Fitting a nanobody to a STAS/SEC14 domain-containing protein

An arginine stands on a helix among phenylalanine, leucine and alanine side chains, a positive charge in a largely oily patch with acidic residues around it. This is the site on our target, a STAS/SEC14 domain-containing protein from Asticcacaulis.

The target sequence is: MRSRLIFSIDEEQKRITVRYIGDISGNEIVTELTKHLESVGDVWLYDMTFDMRRFEGFVPFEELARLAKHWATIAQGRDVGRKVAIVSNDPLVLARANAYSIEFPTRSFRIFQDMADADLWLDGELTESAAKLVS

The binder starts as this nanobody: QVQLQESGGGLVQPGGSLRLSCAASGLISSVNFMSWYRQAPGKERELVATTLLRGDATQYADSVKGRFTISRDNAKNTVSLQMNSLKPEDTAVYYCNLETLLGKRFGSYWGQGTQVTVSS

Backbone model:
């Protein structure tokens, strides 16, 4: 299976879903994600799901910091409380995503093992769990 | 400040084994990722193995799966890399990396590197 990111956008619900496939490099992930996010109007109003269930790669901290810097430029703090769901069955992927959420302090992060629970949370049908973030 | 000390490098024959060690000192949070990277002359630094220091989650580069094993001593904030069935292609400087939360910032720290040479 080819390595790639797959972007889906629902402008009516203001949702973006990004799917990670294979061992795509951290540099390519951040580059492609930044490019897509810059192309979406009012992107700071969107909730996002990052589906990492088929992700076999690794994103170094330095690349995540680069993404955070770009996001701060795009959103300028206007994304307070917007939800980010991370979906994976890999404990290391989940631990890294949870740990690095501190670089995006205005957003609400939550991790899941399946897409159905993530969707319920974005729909407002799950209450936010205590303490998925490390402070 | 956080400091990392690698050890265990050396010269071995193809098919041989080495065990690298990396000890972290200084302020360590409850969330830490320790990784081994390597860099051969004229090549970019590449991930070899990574682990959540206080947990059981690990990941390996495809090129080393089944040959290298990362292990932890959480009492000493130390990780080791057992390298078996070494090949000439594994020749590189191996670096330890720690990603940890310090205060309100997540930091990335590197050791000085240890040379591994696989040659007859």
């Amino acid at each position: 299976m080819r390595s790639r990111l797959i972007f889906s956008i629902d402008e009516e619900q203001k949702r973006i879903t990004v799917r990670y496939i294979g061992d795509i490099s951290g540099n390519e992930i951040v580059t492609e994600l930044t490019k897509h996010l810059e192309s979406v109007g009012d992107v700071w109003l969107y909730d996002m799901t990052f589906d990492m269930r088929r992700f076999e790669g690794f994103v170094p901290f330095e690349e995540l910091a680069r993404l955070a810097k770009h996001w701060a430029t795009i959103a300028q703090g206007r994304d307070v409380g917007r939800k980010v769901a991370i979906v994976s069955n890999d404990p290391l992927v989940l631990a890294r995503a949870n740990a690095y959420s501190i670089e995006f302090p205005t957003r609400s992060f939550r991790i899941f093992q399946d897409m159905a629970d993530a969707d319920l949370w974005l729909d407002g049908e799950l209450t936010e769990s205590a303490a998925k973030l490390v402070s | 400040q956080v400091q990392l000390q690698e050890s265990g490098g050396g010269l071995v024959q193809p098919g041989g084994s080495l065990r690298l060690s990396c000890a972290a000192s200084g302020l360590i949070s409850s969330v830490n990722f320790m990784s081994w990277y390597r860099q051969a002359p004229g090549k970019e630094r590449e991930l070899v193995a990574t682990t959540l220091l206080r947990g059981d989650a690990t990941q390996y580069a495809d090129s080393v799966k089944g040959r290298f094993t990362i292990s932890r001593d959480n009492a000493k904030n130390t990780v080791s890399l057992q390298m078996n069935s070494l090949k000439p292609e594994d020749t590189a400087v191996y670096y330890c990396n720690l990603e940890t939360l310090l205060g309100k910032r997540f930091g990335s720290y590197w050791g000085q590197g240890t040379q591994v040479t696989v040659s007859s």

Residues are numbered sequentially along each chain, without an antibody numbering scheme. Every structure and every shift in binding described here comes from computation, not experiment.

The first mutant swaps Thr50 to Gln in the binder's CDR2 loop, and predicted binding is essentially unchanged. Threonine rests against target Phe58, whereas glutamine gives up that contact and hydrogen-bonds to target Arg96. The gain may simply offset the loss, and the starting design remains the current lead.

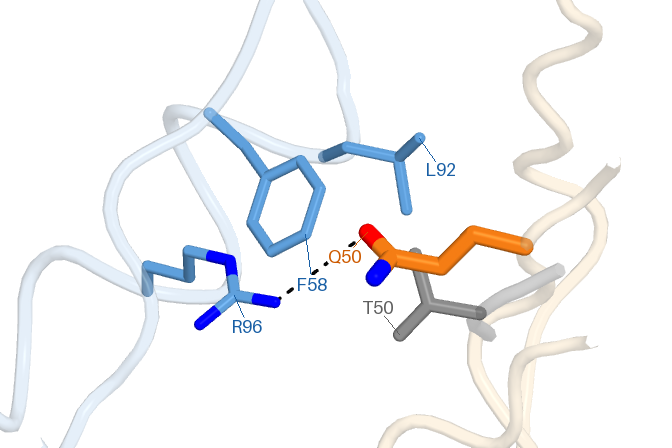
Thr50 to Gln, with the old side chain in gray, the new one in orange and target Phe58, Leu92 and Arg96 in blue. These views use one predicted model apiece and draw its polar contacts as dashes; some don't hold up in repeat predictions, and the text doesn't count them.

Arg54 to Ser, also in CDR2, is predicted to be tolerated, with no clear gain. Neither side chain keeps a lasting contact with the target, which probably explains the indifference. Binder Leu101 picks up target Phe61, but the swap is not kept.

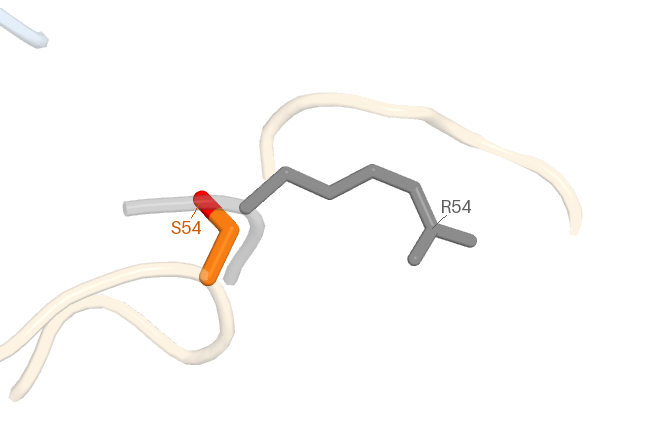
Arg54 to Ser, with no target residue near enough to draw.

With Phe33 to Tyr in CDR1, predicted affinity decreases. The phenylalanine lies against target Leu92, Ala95 and Arg96. The mutant cannot be placed reliably on the target, so its contacts are unknown, though an added hydroxyl may be hard to accommodate there. Phe33 stays.

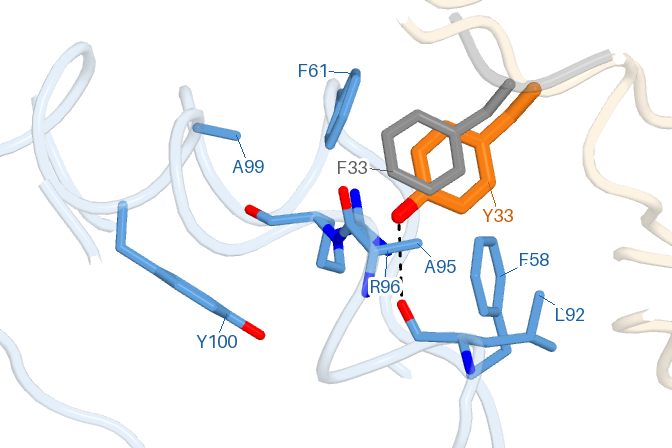
Phe33 to Tyr, among target residues including Leu92, Ala95 and Arg96.

Swapping Gln59 to Arg in CDR2 greatly improves predicted binding. Glutamine hydrogen-bonds to the backbone of target Glu56 and Gly57. Arginine keeps the Gly57 bond, lies along target Glu56 and Leu92, and forms a salt bridge with target Asp90. A long, positive side chain seems well suited to these acidic loops. Elsewhere, binder Tyr37 and Thr50 gain contact with target Pro60 and Leu92 respectively, and binder Glu44 hydrogen-bonds to target Asn27. This mutant becomes the current lead.

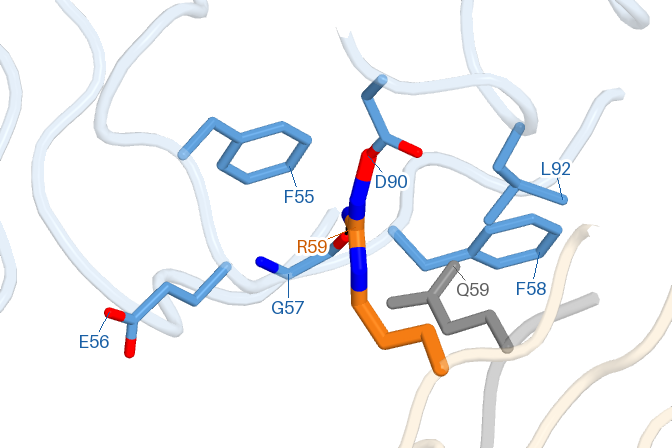
Gln59 to Arg, with target residues including Glu56, Gly57, Asp90 and Leu92.

Ala57 to Thr, nearby in CDR2, is predicted to be damaging. Both residues sit against target Pro91 and Leu92. Around them, binder Thr50 loses target Leu92, while binder Phe33 gains target Phe58 and binder Leu52 gains target Ala95. The branched side chain may nudge the loop out of its preferred position, and alanine is retained.

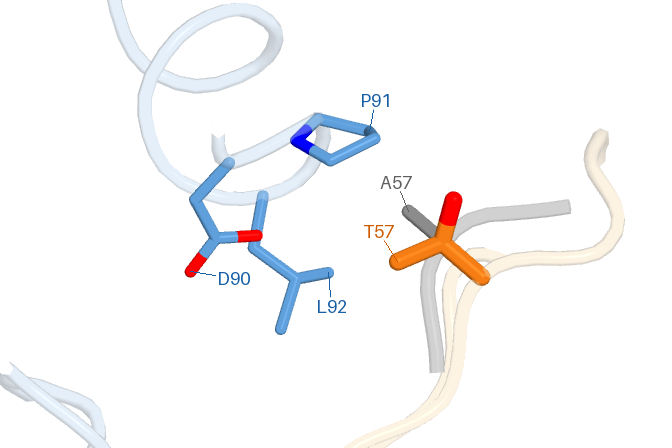
Ala57 to Thr beside target Asp90, Pro91 and Leu92.

In CDR3, Ser108 to Arg reduces predicted binding. Serine touches target Glu62 and hydrogen-bonds to it. Arginine leans on target Phe61 and Glu62 but forms neither that bond nor a salt bridge, a reminder that neighboring opposite charges need not pair. The swap is dropped.

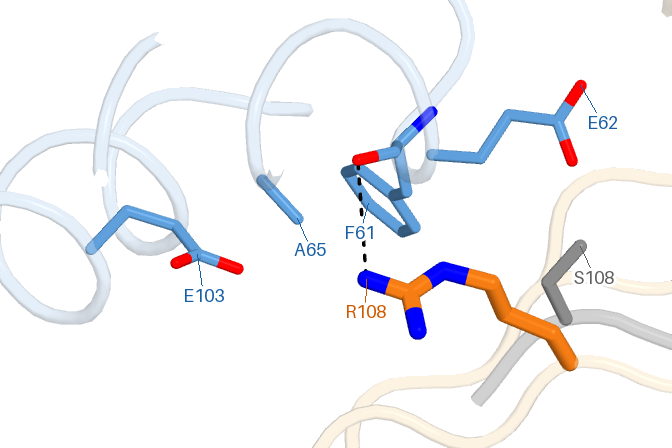
Ser108 to Arg with target Phe61, Glu62, Ala65 and Glu103.

Predicted affinity increases with Arg105 to Gly in CDR3. Arginine only grazes target Ile102, and glycine just brushes Ile102 and Glu103. Binder Phe106 gains target Glu62, while framework contacts with target Asp23, Asn27 and Pro60 disappear. These contacts do not readily explain the gain, though glycine may let the loop settle differently. The current lead now carries Arg59 and Gly105.

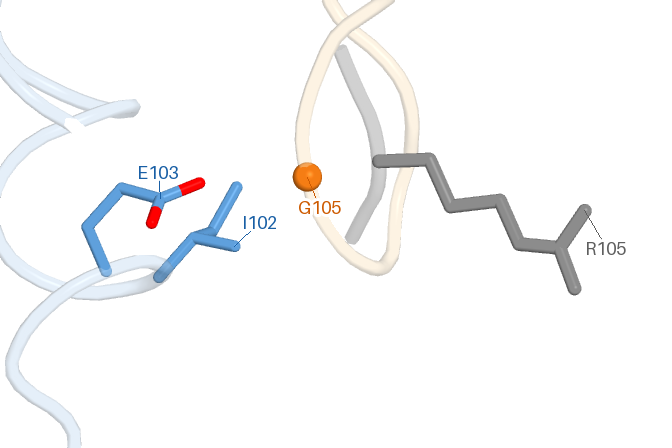
Arg105 to Gly near target Ile102 and Glu103.

Arg54 to Ser returns on this new background and leaves predicted binding about the same. Once more, neither residue engages the target steadily. Binder Asp62 gains contact with target Asp23 and binder Thr50 loses target Leu92, with no evident net effect. The current lead keeps Arg54.

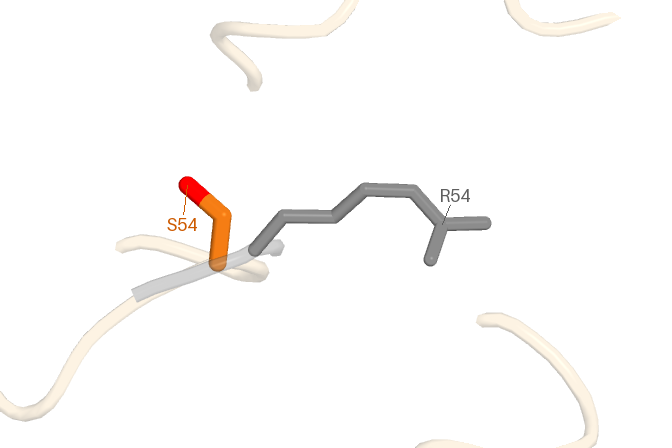
Arg54 to Ser, with no part of the target within drawing distance.

Predicted binding is reduced by Phe33 to Ile in CDR1. The ring spans target Phe61, Leu92, Ala95 and Arg96, whereas isoleucine reaches only Phe58 and Arg96. Together with the tyrosine mutant, this suggests a preference for a broad, flat ring with no polar tip. Phenylalanine is kept.

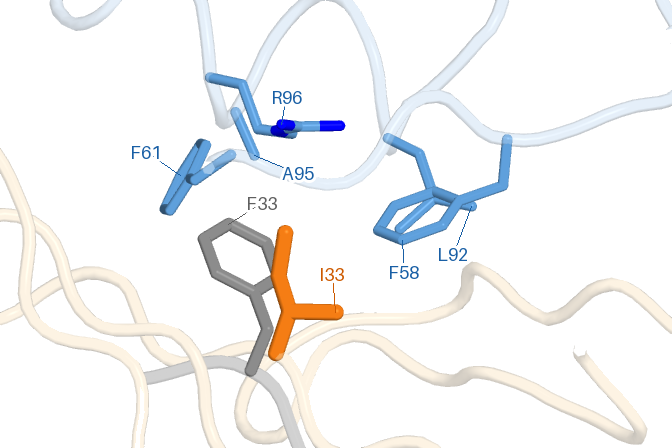
Phe33 to Ile amid target Phe58, Phe61, Leu92, Ala95 and Arg96.

Gly105 to Ala adds a methyl group to CDR3, and predicted affinity decreases. The faint contact with target Ile102 and Glu103 fades, binder Phe106 leaves target Glu62, and binder Thr50 leaves target Leu92, although binder Leu52 gains target Ala95. A change in loop shape is one possible cause. Glycine remains.

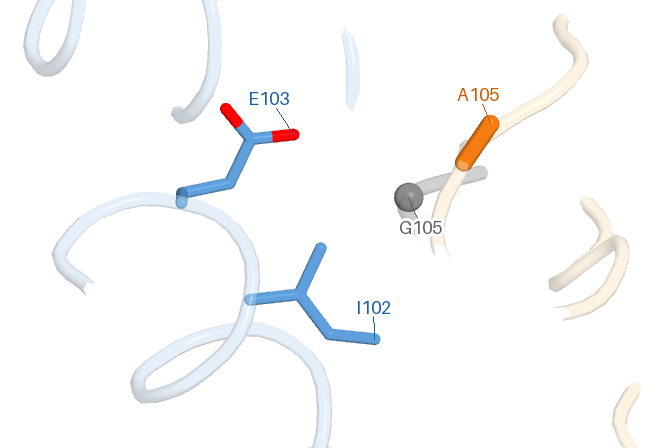
Gly105 to Ala alongside target Ile102 and Glu103.

Glu99 to Trp in CDR3 is predicted to be severely damaging. Glutamate sits against target Pro60 and Phe61, hydrogen-bonds to the Phe61 backbone and makes a salt bridge with target Arg96. No trustworthy arrangement of the mutant complex emerges. Tryptophan is bulky and uncharged, so it presumably cannot replace those polar links, and the swap is discarded.

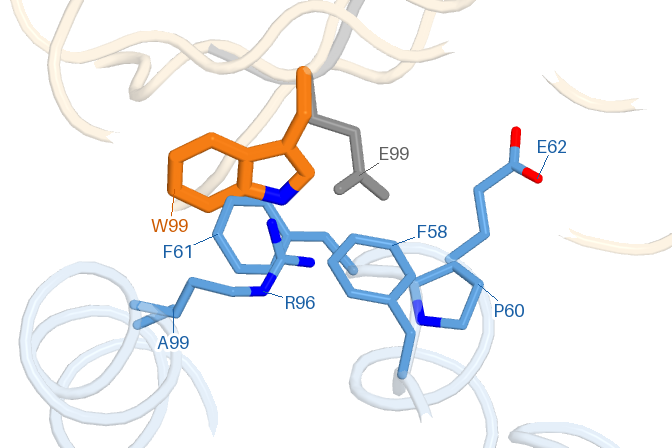
Glu99 to Trp, overlaid on the earlier design's pose, with target residues including Pro60, Phe61 and Arg96.

With Phe106 to Leu in CDR3, predicted affinity increases sharply. Phenylalanine contacts target Phe61, Glu62, Ala65 and Glu103. Leucine keeps Phe61 and Glu103 but trades the others for target Ala99 and Ile102, while binder Glu99 lets go of target Pro60. The smaller side chain appears to nestle better into the hydrophobic surface between the helices. Leu106 joins the current lead.

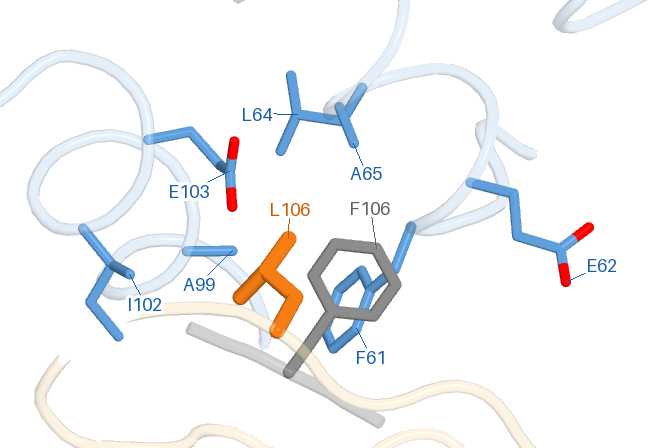
Phe106 to Leu, with target residues including Phe61, Ala99, Ile102 and Glu103.

Gly105 to Leu leaves predicted binding effectively unchanged. Both binder residues merely skim target Ile102. Since leucine is tolerated where alanine is not, a simple size limit cannot explain this position, and the change at neighboring residue 106 may matter. Glycine is carried forward.

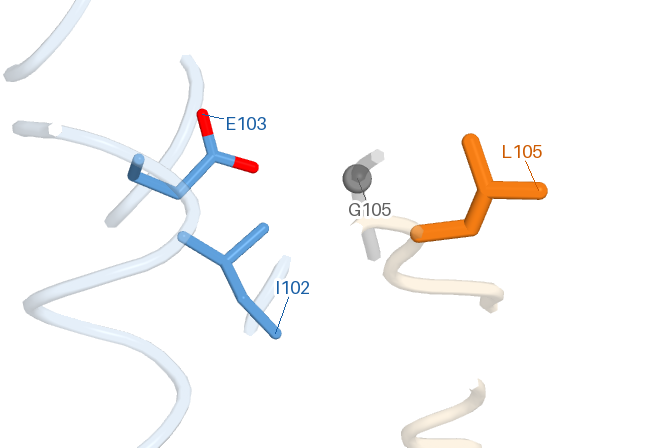
Gly105 to Leu next to target Ile102 and Glu103.

Swapping Glu99 to Val greatly reduces predicted binding. Valine's side chain can supply neither the salt bridge to target Arg96 nor the hydrogen bond to the target's Phe61 backbone, and the mutant's placement is uncertain. With a small and a large replacement both faring badly, loss of the carboxylate is the likely common cause. Glu99 stays.

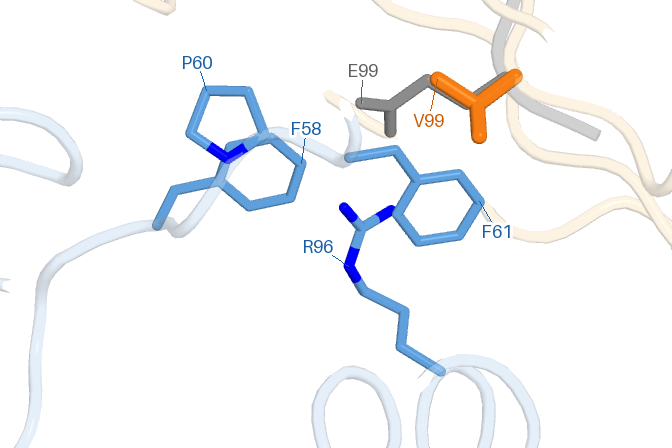
Glu99 to Val, overlaid on the earlier design's pose, with target Phe58, Pro60, Phe61 and Arg96.

Ser108 to Thr in CDR3 is predicted to be tolerated but brings no advantage, so serine is retained. Threonine still touches target Glu62 without hydrogen-bonding to it. That bond therefore looks dispensable, and the earlier penalty for arginine may owe more to its bulk.

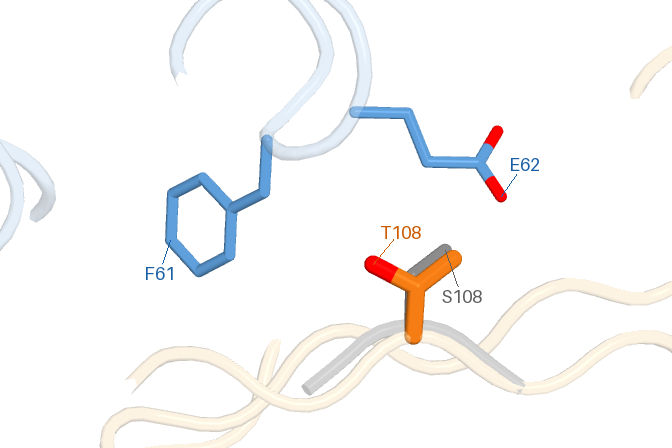
Ser108 to Thr beside target Phe61 and Glu62.

The best design overall combines Gln59 to Arg, Arg105 to Gly and Phe106 to Leu. Its predicted binding is greatly improved over the start, and its interface is modelled with confidence.

Its sequence is: QVQLQESGGGLVQPGGSLRLSCAASGLISSVNFMSWYRQAPGKERELVATTLLRGDATRYADSVKGRFTISRDNAKNTVSLQMNSLKPEDTAVYYCNLETLLGKGLGSYWGQGTQVTVSS

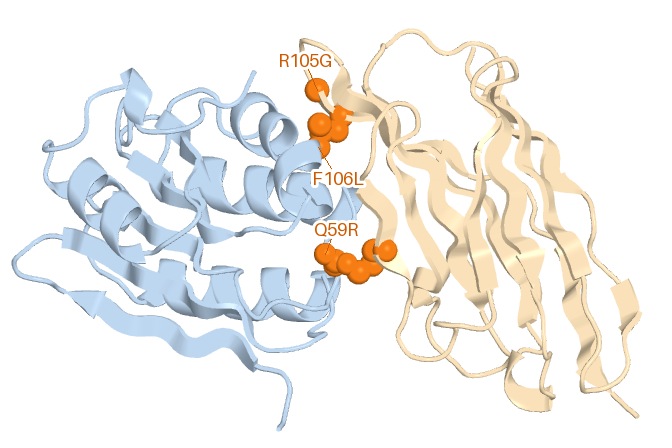
The whole final complex, with the target in pale blue, the binder in pale orange and side chains that differ from the start as orange spheres.

For this target, the predictions favor a binder with hydrophobic packing arranged around well-placed salt bridges. They call for glutamate at binder position 99, facing target Arg96 and the Phe61 backbone, and arginine at 59, reaching target Asp90 and the Gly57 backbone. Phenylalanine at 33 covers target Leu92, Ala95 and Arg96, while leucine at 106 suits target Phe61, Ala99 and Ile102. Small side chains are favored at the edges, with alanine at binder position 57 and serine or threonine at 108. Position 105 takes glycine, or leucine when Leu106 is present, and 54 accepts arginine or serine. Above all, the predictions argue against hydrophobic replacements for binder Glu99, and they also disfavor tyrosine or isoleucine at 33, threonine at 57, arginine at 108 and, at least beside Phe106, arginine or alanine at 105.